# Substitutions in a nanobody designed against a Clostridium DNA-binding protein

The target was a DNA-binding protein from Clostridium, or possibly one domain of it.

Target sequence: MSKSTIVYKTREVAEMTKKPVATITNEIRKGNIKATKVGKEYLIPQIELYRFLGIETTPQDMDRELYIKDLENKIRVYEFKIKSLKNAIESVENVLRY

Starting nanobody, numbered sequentially along the chain: QVQLVESGGGLVQAGGSLRLSCAASGFAVSDANTYWYRQAPGKEREWVAAIYRVWGYTWYADSVKGRFTISRDNAKNTVYLQMNSLKPEDTAVYYCLVRYKNPSGRKEVYWGQGTQVTVSA

All structures and binding outcomes described here were computed predictions, and none was measured experimentally.

1. The first round combined Trp55Phe in CDR2 with Leu97Asn in CDR3. The binder's Trp55 had rested against target residues Thr17, Lys19, Thr23, Ile24, Glu27 and Phe52, and its Leu97 against the target's Met62 and Leu66. Introduced into the binder, the pair gave a predicted affinity that was severely compromised. No reliable binding arrangement emerged. Either the smaller ring or the polar amide on a hydrophobic surface could have been responsible.

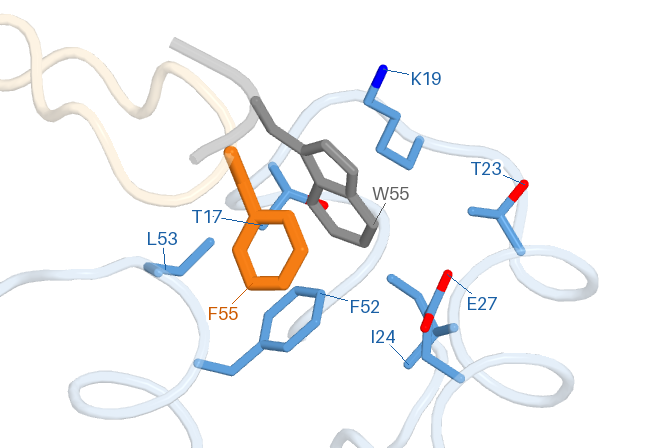
Trp55Phe, overlaid on the earlier pose near target Thr17, Ile24 and Phe52, with the old side chain gray, the new one orange and target residues blue. Here and below, any dashes link polar atoms that lie close in one sampled model; the text goes by what most predictions agree on, which may be fewer bonds.

2. Tyr35Asn replaced a CDR1 residue that hydrogen-bonded to the backbone of target Thr57 and lay against target Met62. Introducing it into the binder decreased the predicted affinity. Asn35 still reached Met62 but made no bond to Thr57, and the binder's Asn33 and Tyr37 lost their bonds to target Glu56 and Asp63, respectively. The bulk of the ring had probably helped to seat this region.

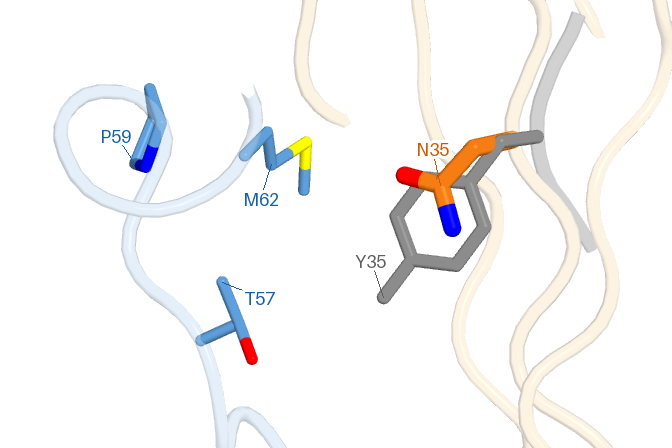
Tyr35Asn beside target Thr57, Pro59 and Met62.

3. Val54Ala shortened a CDR2 residue that touched target Phe52 and Leu53 and shared a backbone hydrogen bond with the latter. For this variant, the computed strength of binding shrank. Ala54 kept both interactions with Leu53 but no longer reached Phe52, suggesting that valine's branched side chain supplied useful hydrophobic contact.

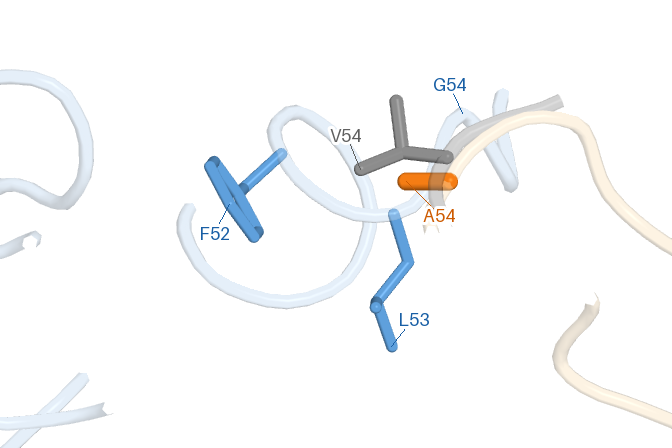
Val54Ala beside target Phe52, Leu53 and Gly54.

4. Ala50Phe enlarged a CDR2 residue that had no consistent contact with the target. Once it was introduced, the modelled interaction weakened sharply, and the binder could not be placed with confidence. Contacts offered no explanation, though a large ring might have crowded neighbouring binder side chains.

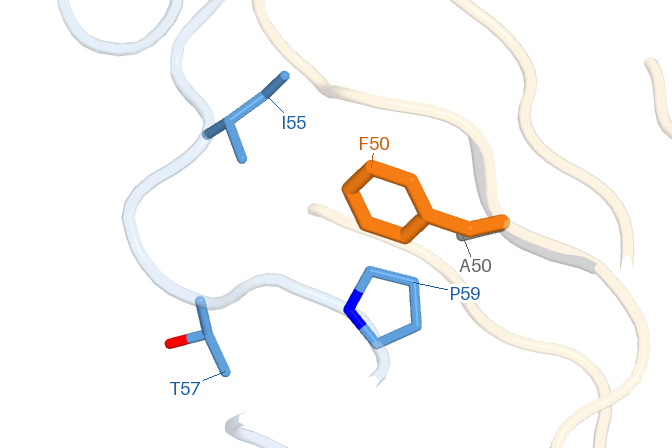
Ala50Phe, overlaid on the earlier pose near target Ile55, Thr57 and Pro59.

5. Tyr52Asn and Trp59Asp were made together in CDR2. Tyr52 had lain against target Ile55 and hydrogen-bonded to the backbone of target Thr57, while Trp59 had covered the target's Tyr50, Ile55, Thr58 and Pro59. The pair gave an expected affinity that was badly compromised, with no dependable model of the complex. Small polar groups were presumably poor replacements for rings on this largely nonpolar surface.

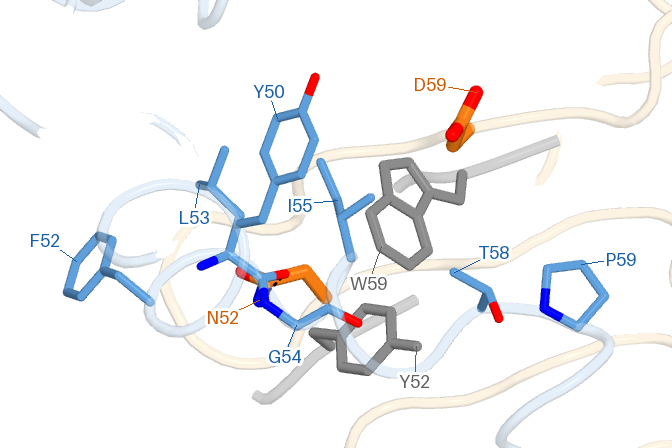
Tyr52Asn and Trp59Asp near target Tyr50, Ile55, Thr58 and Pro59.

6. This round paired Asn33Asp in CDR1 with Tyr57Val in CDR2. Asn33 had hydrogen-bonded to target Glu56 and the backbone of target Gly54, and Tyr57 had contacted the target's Met16, Thr17, Leu53 and Ile55. Introducing both decreased the predicted affinity. Asp33 only grazed Gly54, and Val57 no longer reached Met16 or Ile55. Repulsion from Glu56 and an underfilled hydrophobic patch were both plausible causes.

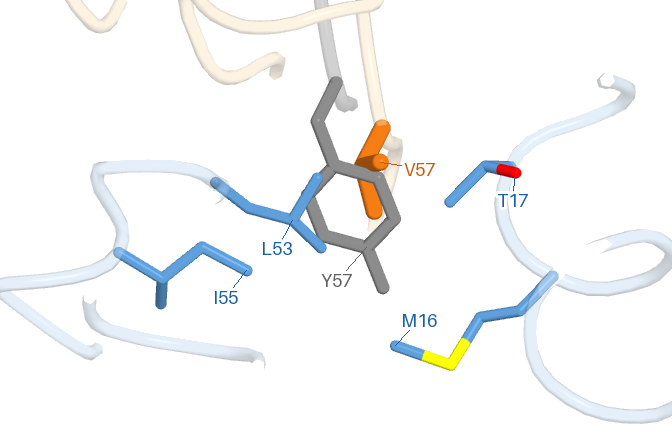
Tyr57Val beside target Met16, Thr17, Leu53 and Ile55.

7. Arg53Leu was combined with Tyr57Trp, both in CDR2. Arg53 had touched target Gly54 and formed a salt bridge with target Glu56, while Tyr57 occupied the patch around target Met16. For this variant, the modelled strength of binding shrank. Trp57 kept the tyrosine's partners, but the new leucine gave up the salt bridge and merely brushed the target's Leu53. The binder's Asn33 also lost its bond to Glu56, and its Trp111 left target Leu66. The larger ring may have shifted the fit, but the two substitutions were not separated.

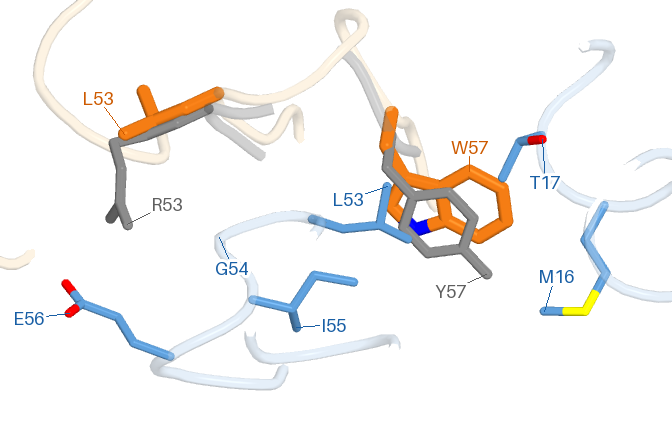
Tyr57Trp and Arg53Leu near target Met16, Leu53, Ile55 and Glu56.

8. Tyr57Ala removed the ring from that same patch, and Leu97Ile reshaped the side chain lying against target Met62 and Leu66. Once both were introduced, the predicted interaction weakened greatly. Ala57 touched only target Leu53, Ile97 touched only Leu66, and the binder's Asn33 and Arg53 both lost hold of target Glu56. Reduced hydrophobic coverage at the two sites probably loosened the interface.

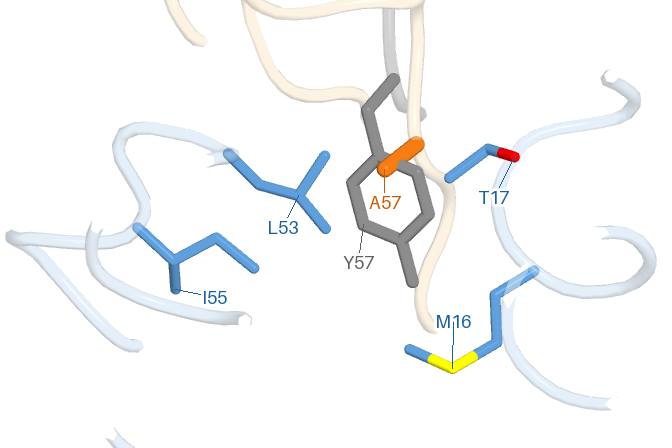
Tyr57Ala beside target Met16, Thr17, Leu53 and Ile55.

9. Tyr52Arg and Leu97Val altered the binder's contacts with target Ile55 and Thr57 and with target Met62 and Leu66, respectively. Introduced together, they gave a computed affinity that was severely compromised. The complex took no well-defined form. A charge beside Ile55 may have been costly, as may the shorter reach of valine.

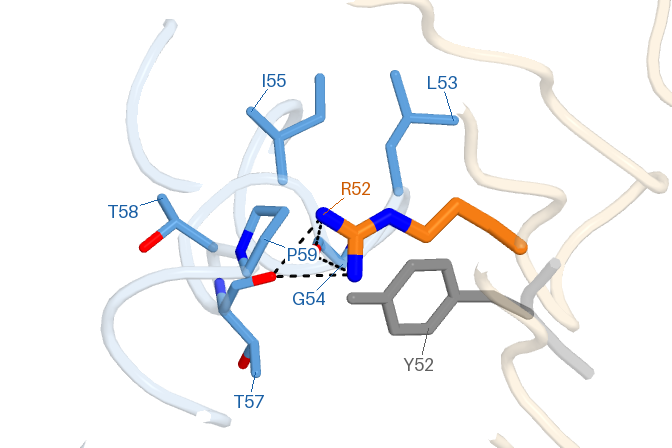
Tyr52Arg near target Ile55, Thr57 and Pro59.

10. Tyr52Lys and Leu97Pro changed the same two residues, the ring beside target Ile55 and the leucine beside target Met62 and Leu66. Introducing them greatly decreased the predicted affinity, and the binder's position was again uncertain. Lysine lacked a flat aromatic face, and proline could have distorted the strand entering CDR3. The starting design remained the current lead.

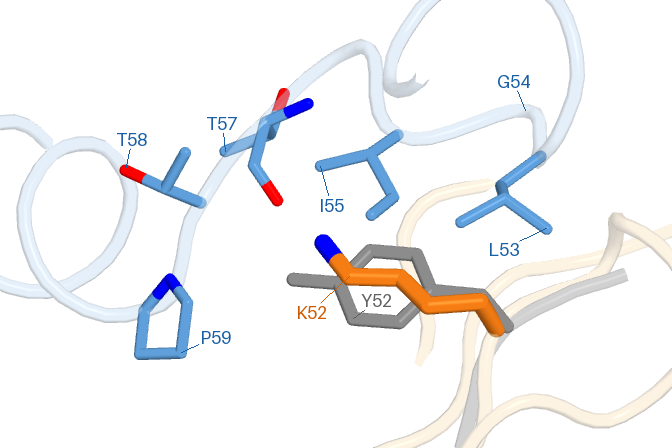
Tyr52Lys, overlaid on the earlier pose near target Ile55, Thr57 and Pro59.

11. Tyr57Phe removed only the hydroxyl from the ring contacting target Met16, Thr17, Leu53 and Ile55. For this variant, the predicted strength of binding grew, and it became the current lead. Phe57 kept all those partners, while the binder's Arg53 drew back from target Gly54. The contacts alone did not explain the gain, but the hydroxyl had made no hydrogen bond to the target, so a wholly nonpolar ring was probably easier to bury.

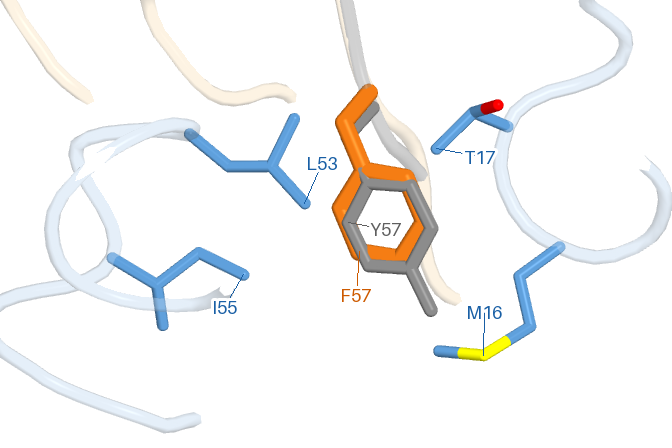
Tyr57Phe beside target Met16, Thr17, Leu53 and Ile55.

12. Tyr35Phe and Arg53Gln were added to the current lead. Tyr35 had bonded to the backbone of target Thr57 and touched target Met62, whereas Arg53 by now only skimmed the target's Leu53 and Gly54. Once both were introduced, the modelled interaction strengthened, and both were carried forward. Phe35 lay against Thr57 and Met62 without a hydrogen bond, and Gln53 stayed as peripheral as the arginine. Nonpolar contact may have suited position 35 better, although this round could not apportion the credit.

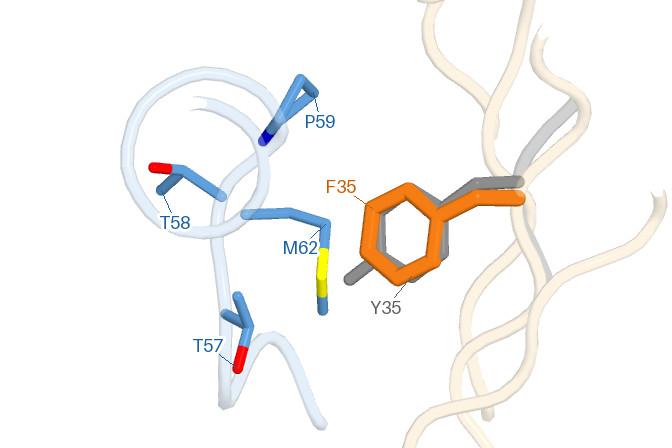
Tyr35Phe beside target Thr57, Thr58, Pro59 and Met62.

13. Phe35Tyr returned the hydroxyl to the ring lying against target Thr57 and Met62, leaving the binder's Gln53 in place. Introduced into the current lead, it gave a predicted affinity that was compromised, even though the bond to the Thr57 backbone reappeared. This comparison isolated the advantage of phenylalanine, which was retained. The hydrogen bond apparently did not repay the cost of stripping water from the hydroxyl.

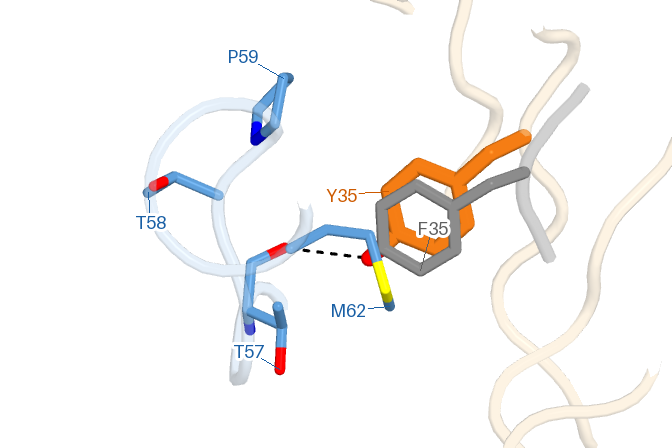
Phe35Tyr beside target Thr57, Thr58, Pro59 and Met62.

14. Tyr52Ser and Phe57Leu replaced two CDR2 rings that both touched target Ile55. The first also bonded to target Thr57, and the second extended to target Met16, Thr17 and Leu53. Introducing the pair sharply decreased the expected affinity and left no trustworthy docking arrangement. Serine was probably too short to stand in for tyrosine, and leucine may have covered less of its patch.

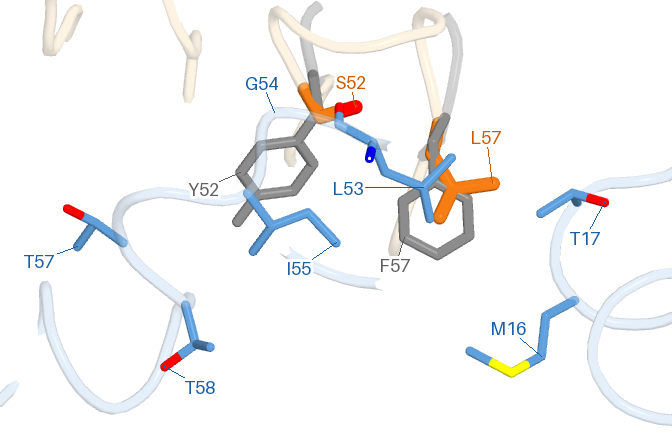
Phe57Leu and Tyr52Ser, overlaid on the earlier pose near target Met16, Leu53, Ile55 and Thr57.

15. Asn33Ser was paired with Trp55Tyr. In the current lead, Asn33 bonded to the backbone of target Gly54 and Glu56, and Trp55 spanned the target's Thr17, Lys19, Thr23, Ile24, Glu27, Phe52 and Leu53. For this variant, the computed strength of binding shrank. Ser33 made only glancing contact with Glu56, Tyr55 kept only Phe52, and the binder's Val54 lost its backbone bond to Leu53. Both replacements seemed too small to do the original jobs, though neither was tested alone.

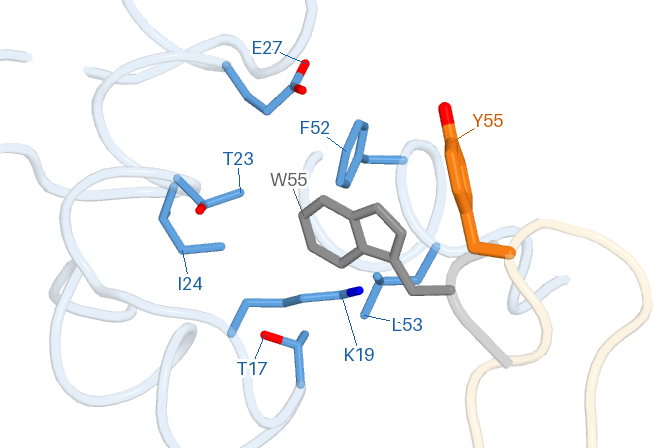
Trp55Tyr near target Thr17, Lys19, Thr23, Ile24, Glu27 and Phe52.

16. Tyr52Leu removed the ring that touched target Ile55 and bonded to target Thr57, while Phe57Tyr restored the original residue beside target Met16 and Leu53. Once they were introduced, the predicted interaction weakened greatly, and no convincing complex was obtained. Since Tyr57 had supported a defined interface in earlier designs, Leu52 was the likelier cause.

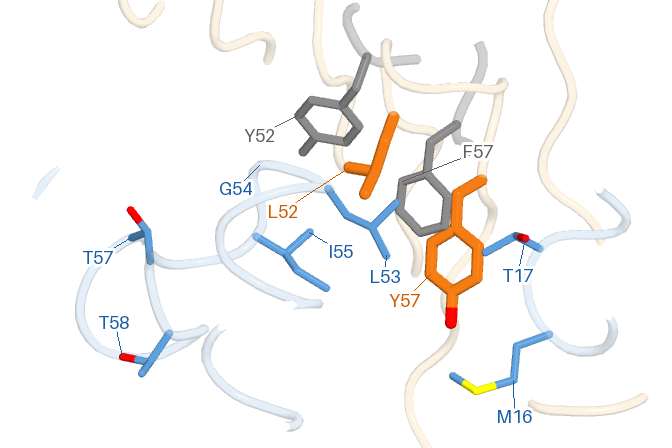
Phe57Tyr and Tyr52Leu near target Met16, Leu53, Ile55 and Thr57.

17. Phe35Glu put a carboxylate in place of the ring against target Thr57 and Met62. Introduced into the current lead, it gave a modelled affinity that was severely compromised. Glu35 made no lasting target contact. The binder's Tyr37 lost target Asp63 and Leu66, and its Arg45 lost the salt bridge to target Asp70. An unpaired charge at this hydrophobic site probably unsettled the framework's hold on the adjoining target helix.

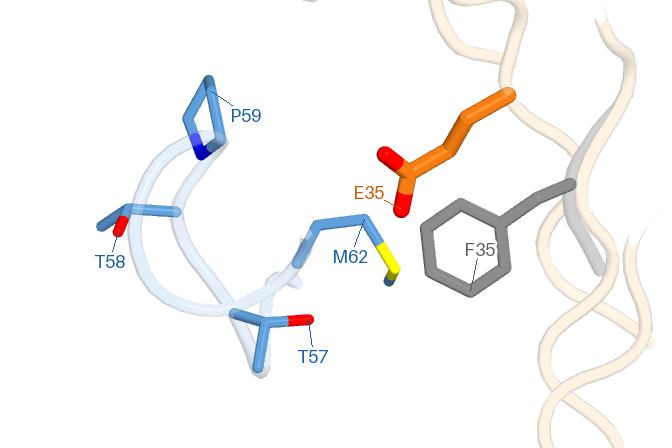
Phe35Glu beside target Thr57, Thr58, Pro59 and Met62.

18. Tyr52Met alone replaced the residue that lay against target Ile55 and bonded to the backbone of target Thr57. Introducing it greatly decreased the predicted affinity. Met52 touched target Gly54 and Ile55 but made no hydrogen bond. The binder's Asn33, Phe35 and Tyr37 also lost interactions with target Gly54, Thr57 and Asp63, respectively. Hydrophobicity alone appeared insufficient, and the rigid ring, its hydroxyl or both probably held this region in register.

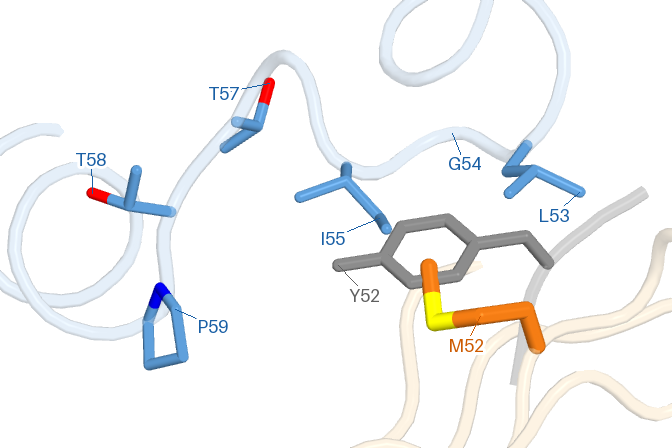
Tyr52Met beside target Gly54, Ile55 and Thr57.

The best design overall came from round 12 and carried Tyr35Phe, Arg53Gln and Tyr57Phe. It was predicted to bind far better than the starting nanobody, although its interface was modelled with only moderate confidence.

Final sequence: QVQLVESGGGLVQAGGSLRLSCAASGFAVSDANTFWYRQAPGKEREWVAAIYQVWGFTWYADSVKGRFTISRDNAKNTVYLQMNSLKPEDTAVYYCLVRYKNPSGRKEVYWGQGTQVTVSA

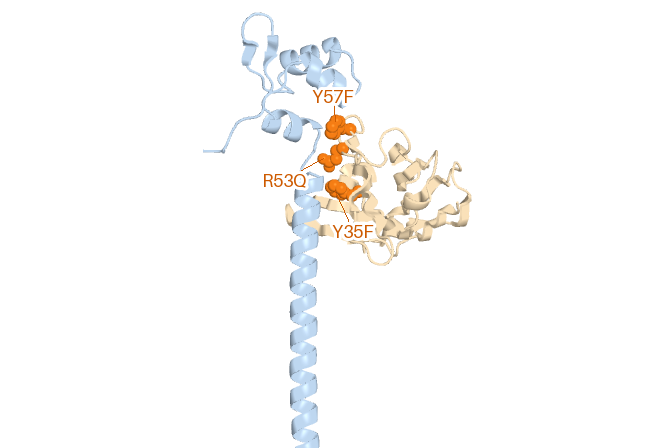
The final complex, with the target pale blue, the binder pale orange and the side chains that differ from the start as orange spheres.

The predictions favored a binder that surrounded the target's Gly54–Thr58 loop and its flanking helices with aromatic side chains. Phenylalanine was preferred to tyrosine at binder position 35, against target Thr57 and Met62, and at position 57, against target Met16, Thr17, Leu53 and Ile55. Position 52 favored tyrosine, whose bond to the target backbone accompanied its contact with Ile55, and every variant lacking it was predicted to bind far more weakly. Position 54 favored valine over alanine beside target Phe52.

The models also supported keeping the binder's broad Trp55 and Trp59, hydrophobic Leu97 and backbone-bonding Asn33, although these were changed only in pairs. Binder position 53 accommodated neutral glutamine and did not appear to need its original salt bridge. The binder's Tyr37, Arg45 and Arg99, never varied, supplied polar partners for target Asp63, Asp70 and Glu65, respectively. The predictions argued against shrinking the interface rings, placing charges or small polar groups on the hydrophobic patches, and putting a bulky ring at binder position 50.